The binder covered a mostly helical surface of flavin reductase from Actinoplanes. A patch rich in leucines, with an aspartate and an arginine at its rim, ran into a more acidic stretch, and beside them a loop and the start of a helix offered exposed backbone. Nothing here was measured: the structures and the effects on binding were all computed.

Target sequence: MDSATSAGAHRAVRPSWDCEDCAEPWPCPERKARLLSERPFDRLALLLFLSGFLTEAIDDFARHGVGTVPDLYNRFLGWALRVTSDS

Starting minibinder, 91 residues: MKKSDKEEIIEKLVKAAKEYEKTGDMAKFFRRLMSLFSKKFKRILMKYFRKNKEILRRWGFNMKRAGLLDIGDDASDEEILKAMEEFIKNN

Computed backbone of the complex, before any changes:
Amino acid sequence: MDSATSAGAHRAVRPSWDCEDCAEPWPCPERKARLLSERPFDRLALLLFLSGFLTEAIDDFARHGVGTVPDLYNRFLGWALRVTSDS
Amino acid sequence: MKKSDKEEIIEKLVKAAKEYEKTGDMAKFFRRLMSLFSKKFKRILMKYFRKNKEILRRWGFNMKRAGLLDIGDDASDEEILKAMEEFIKNN
């Protein structure tokens, strides 16, 4: 039984971009763990995947404006660049 | 120092993404990527789209929303792939 990703799909709720299952900012810790466990690991595939979500998030925050939104680039892509460097 | 095609693609993707965050212009993001990518990098990108349908569908519908792909709301993976190939070919 896969405990790292739990029973839920850990999808983002739009436009808030909180995880539907754990309420953490998406990508949540469980989703990150699932993504990092894929084999063979392919950093470019991961970044292309996350870029699709980043573009939607940028658009959502621009449309629904909740003040200044912190560096979405680092939230969606930066963590994946740092982790794959260490691997 | 080894530089791979993957590292260069990633650098260009990051560059376009940072610019997009400042502009909020999704169509410009996709067109910027095409201007930064060589023909070789575009072929590599298409290989990822063929291999991973979740990536293909998300990018495809985002590009439709940006006015860059002529696909229906119920487009099949095959229809999205065809439209994506045409877009990339024509930049």

Each round made its swaps on the best design so far. Swapped residues always belong to the binder, and the partners they touch to the target.

Round 1 tried Y48->F + I55->R. In helix 3, Y48 had hydrogen-bonded to target D42 and lain against L44, A45 and L48, while I55 in helix 4 had touched target L48 and F49. The pair was predicted to diminish binding sharply. F48 reached only target A45 and F49, R55 moved to F49 and F53, and binder L45 also left target L48. Losing the hydroxyl and uncovering that leucine could each have contributed.

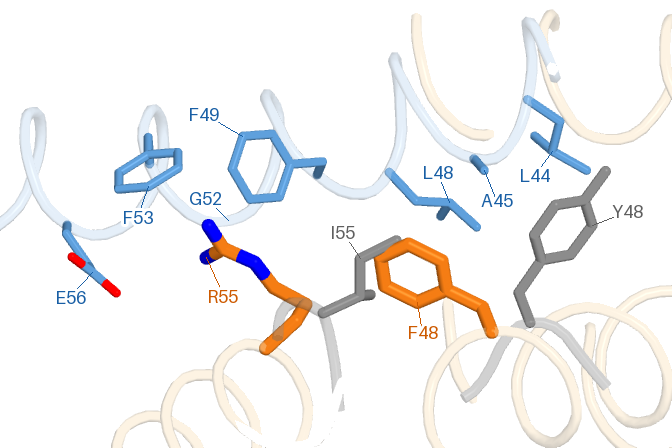
Y48->F + I55->R near target L48, F49 and F53, with old side chains gray, new ones orange and target residues blue. Each close-up shows one of several predicted models, with close polar atoms joined by dashes; some don't hold up in repeat predictions, and the text doesn't count them.

Round 2 paired Y48->H + E54->R, replacing the tyrosine bonded to target D42 and a helix 4 glutamate resting on target F49. Predicted binding stayed about the same, and the starting design was retained. H48 kept the hydrogen bond and the contacts with L44, A45 and L48, while R54 still met F49. A smaller ring apparently sufficed when it could also bond to the aspartate.

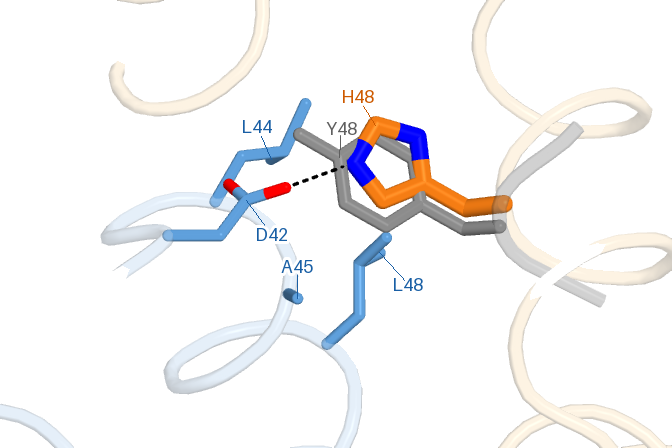
Y48->H beside target D42, L44, A45 and L48.

In round 3 came E54->D + N62->Y, both in helix 4. E54 had touched target F49, and N62 had hydrogen-bonded to T55, E56 and the backbone of G52. By the model, the variant was less likely to bind. D54 stayed on F49, but Y62 merely leaned on E56. The likelier cost was the loss of the compact amide and its hydrogen bonds.

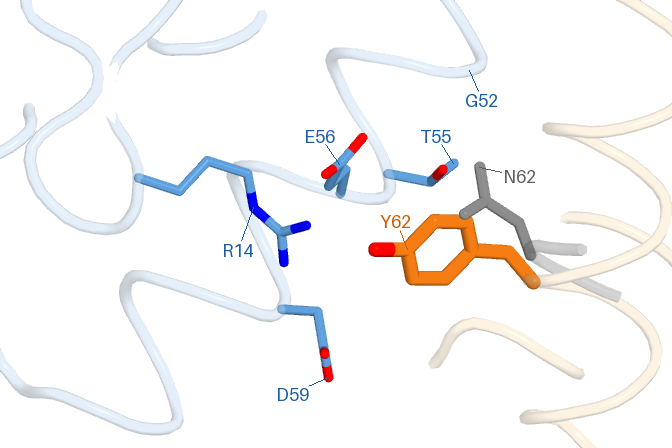
N62->Y with target G52, T55 and E56.

Round 4 made I9->V + M26->V. I9 in helix 1 had touched target L44, and M26 in helix 2 had spanned target T55 and D59. The design was about as likely to bind as before, by the model, and neither swap was kept. V9 still reached L44, and V26 held T55 but not D59, suggesting that the longer side chains added little.

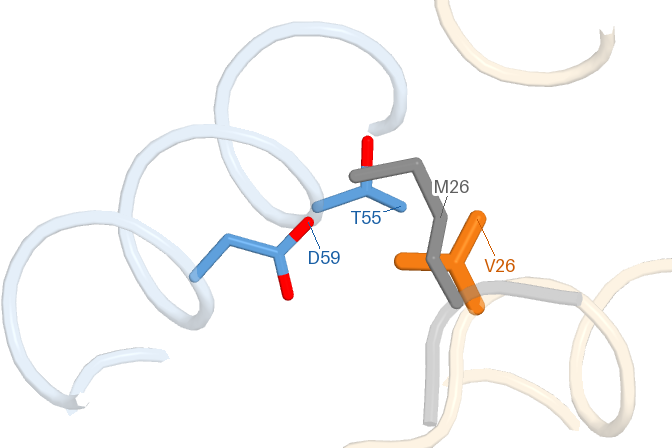
M26->V next to target T55 and D59.

Round 5 introduced I9->W + I10->F in helix 1, where I9 had met target L44 and I10 had met R43, L44 and L47. This was predicted to diminish binding greatly. The rings touched more of the target, W9 adding L47 and L48 and F10 adding L81. However, binder K6 lost its salt bridge to D42, and binder L13 came off L47. The added bulk may have displaced useful neighbors.

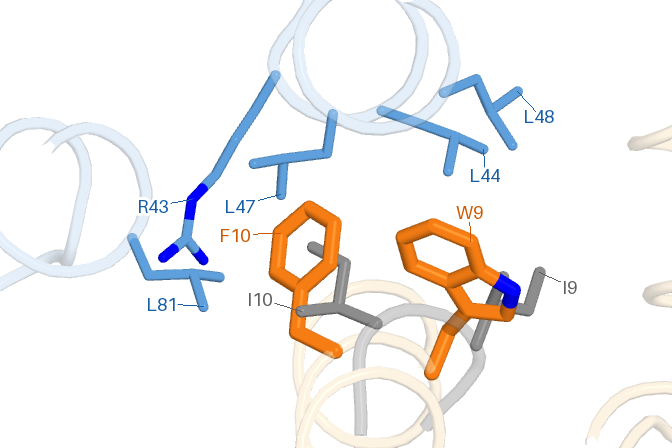
I9->W + I10->F among target R43, L44, L47, L48 and L81.

Round 6 stayed in helix 1 with K6->Y + V14->F. K6 had paired with target D42, and V14 had sat against Y73 and L81. The model made this variant less likely to bind. Y6 settled on target L44, and F14 extended to L77 and G78, while binder R65 lost its salt bridge to D59. The wider nonpolar contact seemingly did not repay the lost charge pairs.

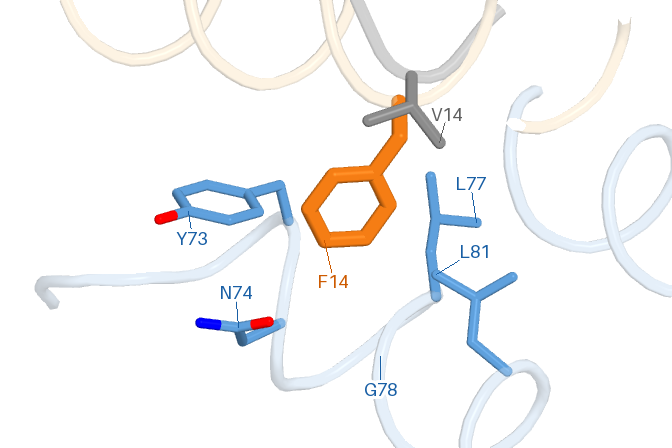
V14->F with target Y73, L77, G78 and L81.

Round 7 tested E7->Q + N62->H. E7 in helix 1 had no lasting partner, whereas N62 had bonded to target G52, T55 and E56. The swaps were predicted to diminish binding. Q7 remained free of the target, and H62 touched E56 without any of those hydrogen bonds. As with tyrosine, a ring seemed a poor substitute for the asparagine.

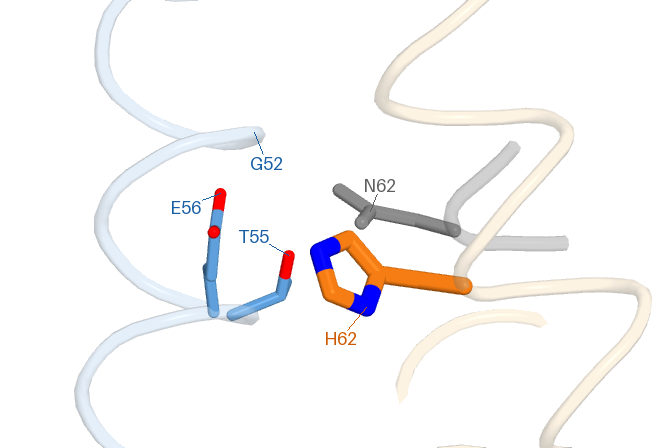
N62->H facing target G52, T55 and E56.

Round 8 brought V14->T + E21->N to helix 1. V14 had touched target Y73 and L81, and E21 had bonded to the backbone of L72 while lying near the like charge of D71. Together the swaps were predicted to boost binding, and this became the best design so far. T14 kept the valine's partners. N21 hydrogen-bonded to the backbone of target P70, L72 and Y73 and rested against I58 and Y73. A neutral amide probably helped by removing repulsion and matching the exposed backbone, though neither swap was tested alone.

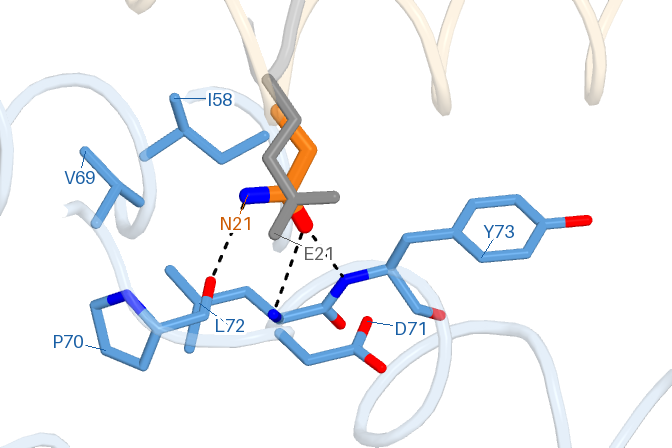
E21->N beside target I58, P70, D71, L72 and Y73.

With T14 and N21 carried forward, round 9 added I9->Y + G24->F. I9 had lain on target L44, and G24, in a loop, had only grazed I58 and A62. The result was far less likely to bind, by the model. F24 settled onto I58 and A62, but binder N21 lost I58, and Y9 scarcely reached L44. Position 9 may not accommodate large rings, or the loop may have needed glycine's flexibility.

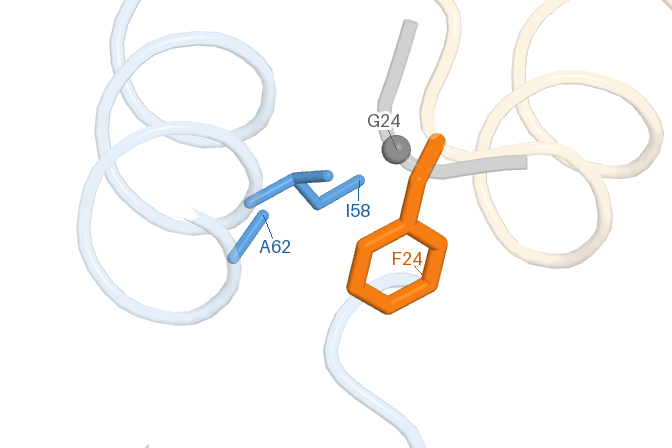
G24->F near target I58 and A62.

Round 10 combined R58->Q + N62->H in helix 4. R58 had covered target G52 and F53 and formed a salt bridge with E56, while N62 had bonded to the G52 backbone and touched T55 and E56. The prediction was diminished binding. Q58 kept G52 and F53 without the salt bridge, and H62 bonded to T55 but not G52. That backbone bond had gone with every replacement of N62, making it a plausible cause.

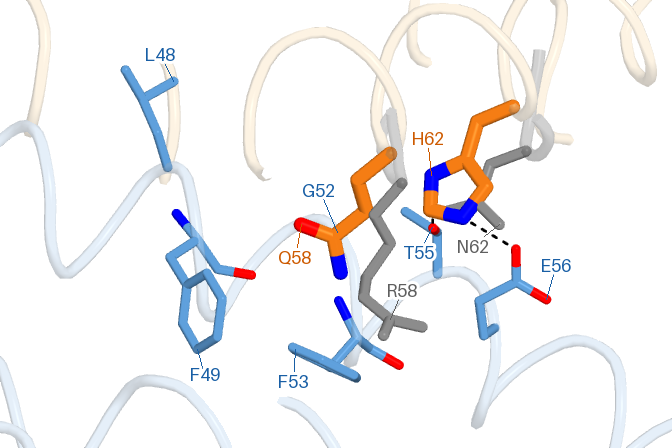
R58->Q + N62->H along target G52, F53, T55 and E56.

Round 11 made Y48->R + R65->Y. Y48 had joined target D42 and the leucine patch, and R65 in helix 4 had paired with target D59, close to the positive R14 and R63. By the model, binding became far less likely. The variant could not be placed reliably on the target, so there were no new contacts to explain the result.

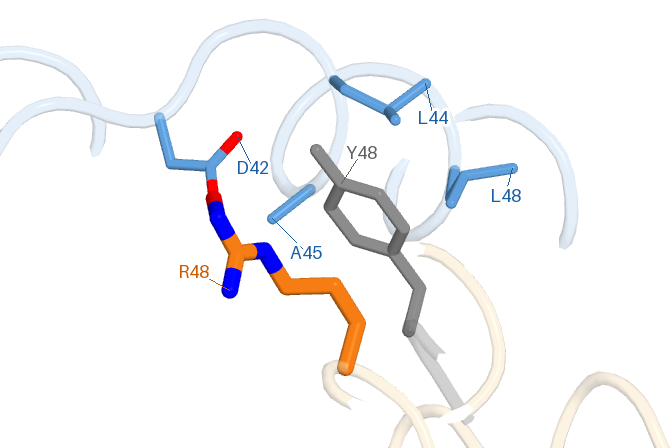
Y48->R with target D42, L44, A45 and L48.

In round 12 the swaps were N21->L + Y48->F. N21 had bonded to the target backbone at P70, L72 and Y73, and Y48 to target D42. They were predicted to diminish binding steeply. L21 touched target I58, L72 and Y73, and F48 touched A45 and L48, but neither side chain could hydrogen-bond. Binder L45 and I55 also slipped off target L48. Similar shapes apparently could not stand in for the polar groups, at one site or both.

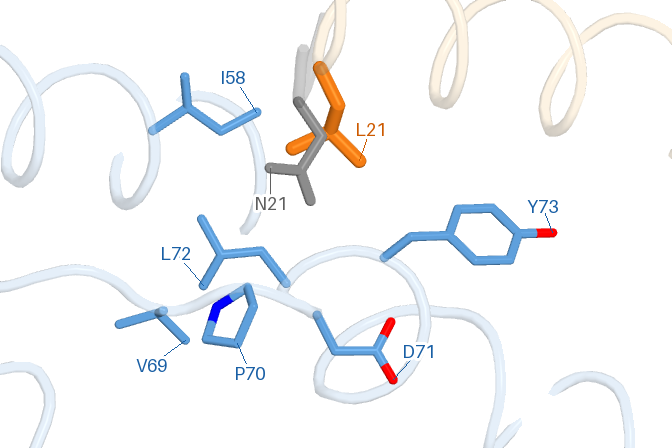
N21->L beside target I58, P70, L72 and Y73.

Round 13 tried K18->I + W59->H. K18 in helix 1 had leaned on target Y73, and W59 in helix 4 had touched L48 and S51 and bonded to the L48 backbone. This design was much less likely to bind, by the model. No dependable bound arrangement emerged, leaving the cause open, though histidine would be expected to cover less of the patch than tryptophan.

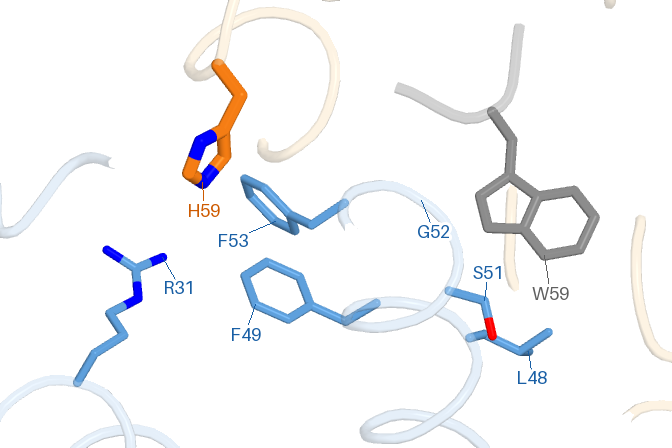
W59->H, laid onto the earlier design's pose, near target L48, F49, S51 and G52.

Round 14 tested Y20->A + K28->V. Y20 in helix 1 had bonded to the backbone of target T55 and touched T55 and I58, while K28 in helix 2 had no regular partner. The variant was more likely to bind, by the model, and became the best design so far. A20 only brushed I58, and V28 made no lasting contact. Binder L13, N21 and R65 gained packing against target L48, L72 and D59, respectively, while binder I10, N21 and R58 lost it against L44, I58 and E56. These contacts did not clearly explain the gain, although removing the large ring may have let the helices resettle.

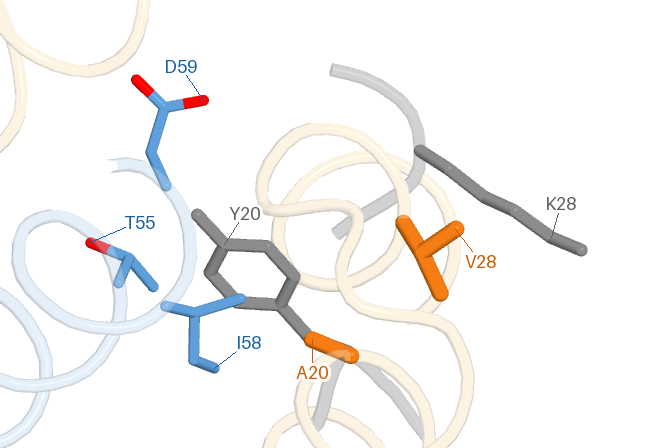
Y20->A + K28->V with target T55, I58 and D59.

Round 15, now including A20 and V28, made L13->V + N62->F. L13 in helix 1 had reached target L47 and L48, and N62 had bonded to T55 and the G52 backbone. The pair was predicted to diminish binding by a wide margin. V13 only skimmed target L48 and S51, and F62 lay on T55 without hydrogen bonds. Shorter reach and another ring at position 62 may both have mattered.

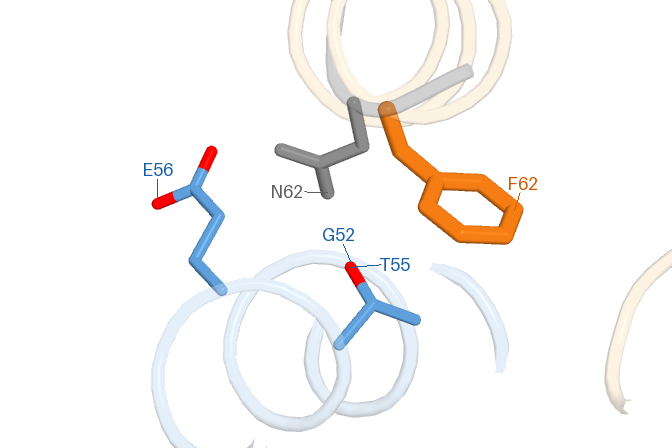
N62->F facing target G52, T55 and E56.

Round 16 applied I55->L + R58->G. I55 had touched target L48 and F49, and R58 had covered G52 and F53 and paired with E56. Predicted binding was essentially unchanged, and the swaps were not adopted. L55 kept both partners, while G58 had no stable contact. The arginine thus looked dispensable, at least alongside L55, which pointed toward N62->H as the costlier swap in round 10.

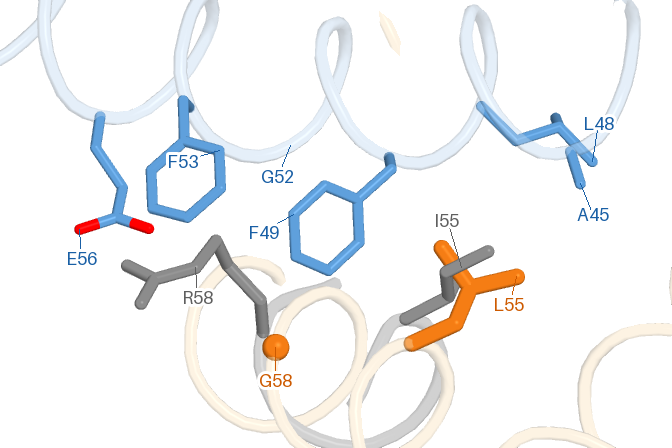
I55->L + R58->G along target L48, F49, G52, F53 and E56.

Round 17 paired L13->V + Y48->E. L13 had met target L47 and L48, and Y48 had bonded to D42 while covering L44, A45 and L48. The model rated the design less likely to bind. V13 retained only target L47 and E48 only target L48, and binder T14 lost L81, although binder E7 gained a salt bridge to R43. Thinner cover of the leucines, and an acid where D42 had found a hydrogen-bond donor, probably outweighed that gain.

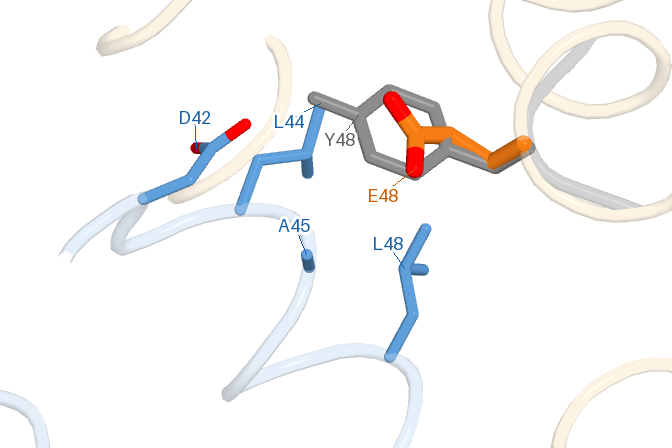
Y48->E beside target D42, L44, A45 and L48.

The best design overall came from round 14 and carried V14->T + Y20->A + E21->N + K28->V. By the model, it was far more likely to bind than the starting design, and its interface was predicted with confidence.

Final sequence: MKKSDKEEIIEKLTKAAKEANKTGDMAVFFRRLMSLFSKKFKRILMKYFRKNKEILRRWGFNMKRAGLLDIGDDASDEEILKAMEEFIKNN

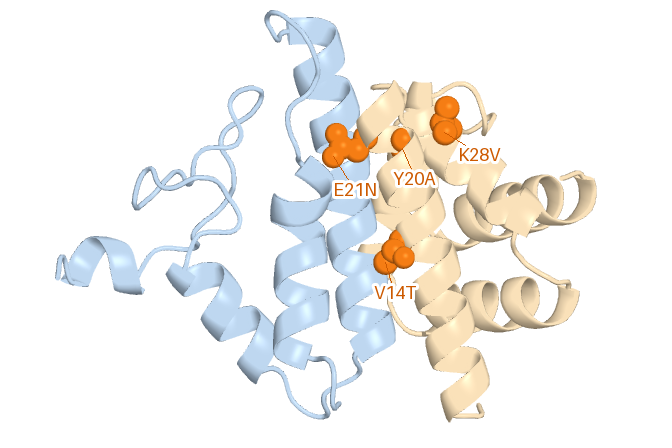
The whole final complex, with the target pale blue, the binder pale orange and the side chains from V14->T + Y20->A + E21->N + K28->V as orange spheres.

The predictions favored a binder that covered target L44, L47, L48 and F49 and placed hydrogen bonds around that patch. Aliphatic side chains at binder positions 9, 10, 13, 45 and 55 supplied much of the cover, together with W59, and valine at 9 and leucine at 55 were tolerated. Position 48 did best with a ring able to bond to target D42, either tyrosine or histidine. Asparagine suited position 62, facing the target's G52 backbone and T55, and position 21, facing the backbone around the acidic D71. Small residues served at binder positions 14 and 20, and K6 supplied a salt bridge to target D42. Binder positions 26, 54 and 58 appeared more forgiving.

The predictions disfavored designs with large aromatics at binder positions 6, 9, 10, 14 or 24, a ring at 62, a shorter side chain at 13 or 59, leucine at 21, or phenylalanine, arginine or glutamate at 48. Because the swaps came in pairs, these preferences remained inferences, best supported at the repeatedly varied positions 48 and 62. On this surface, well-placed hydrogen bonds generally seemed to count for more than added bulk.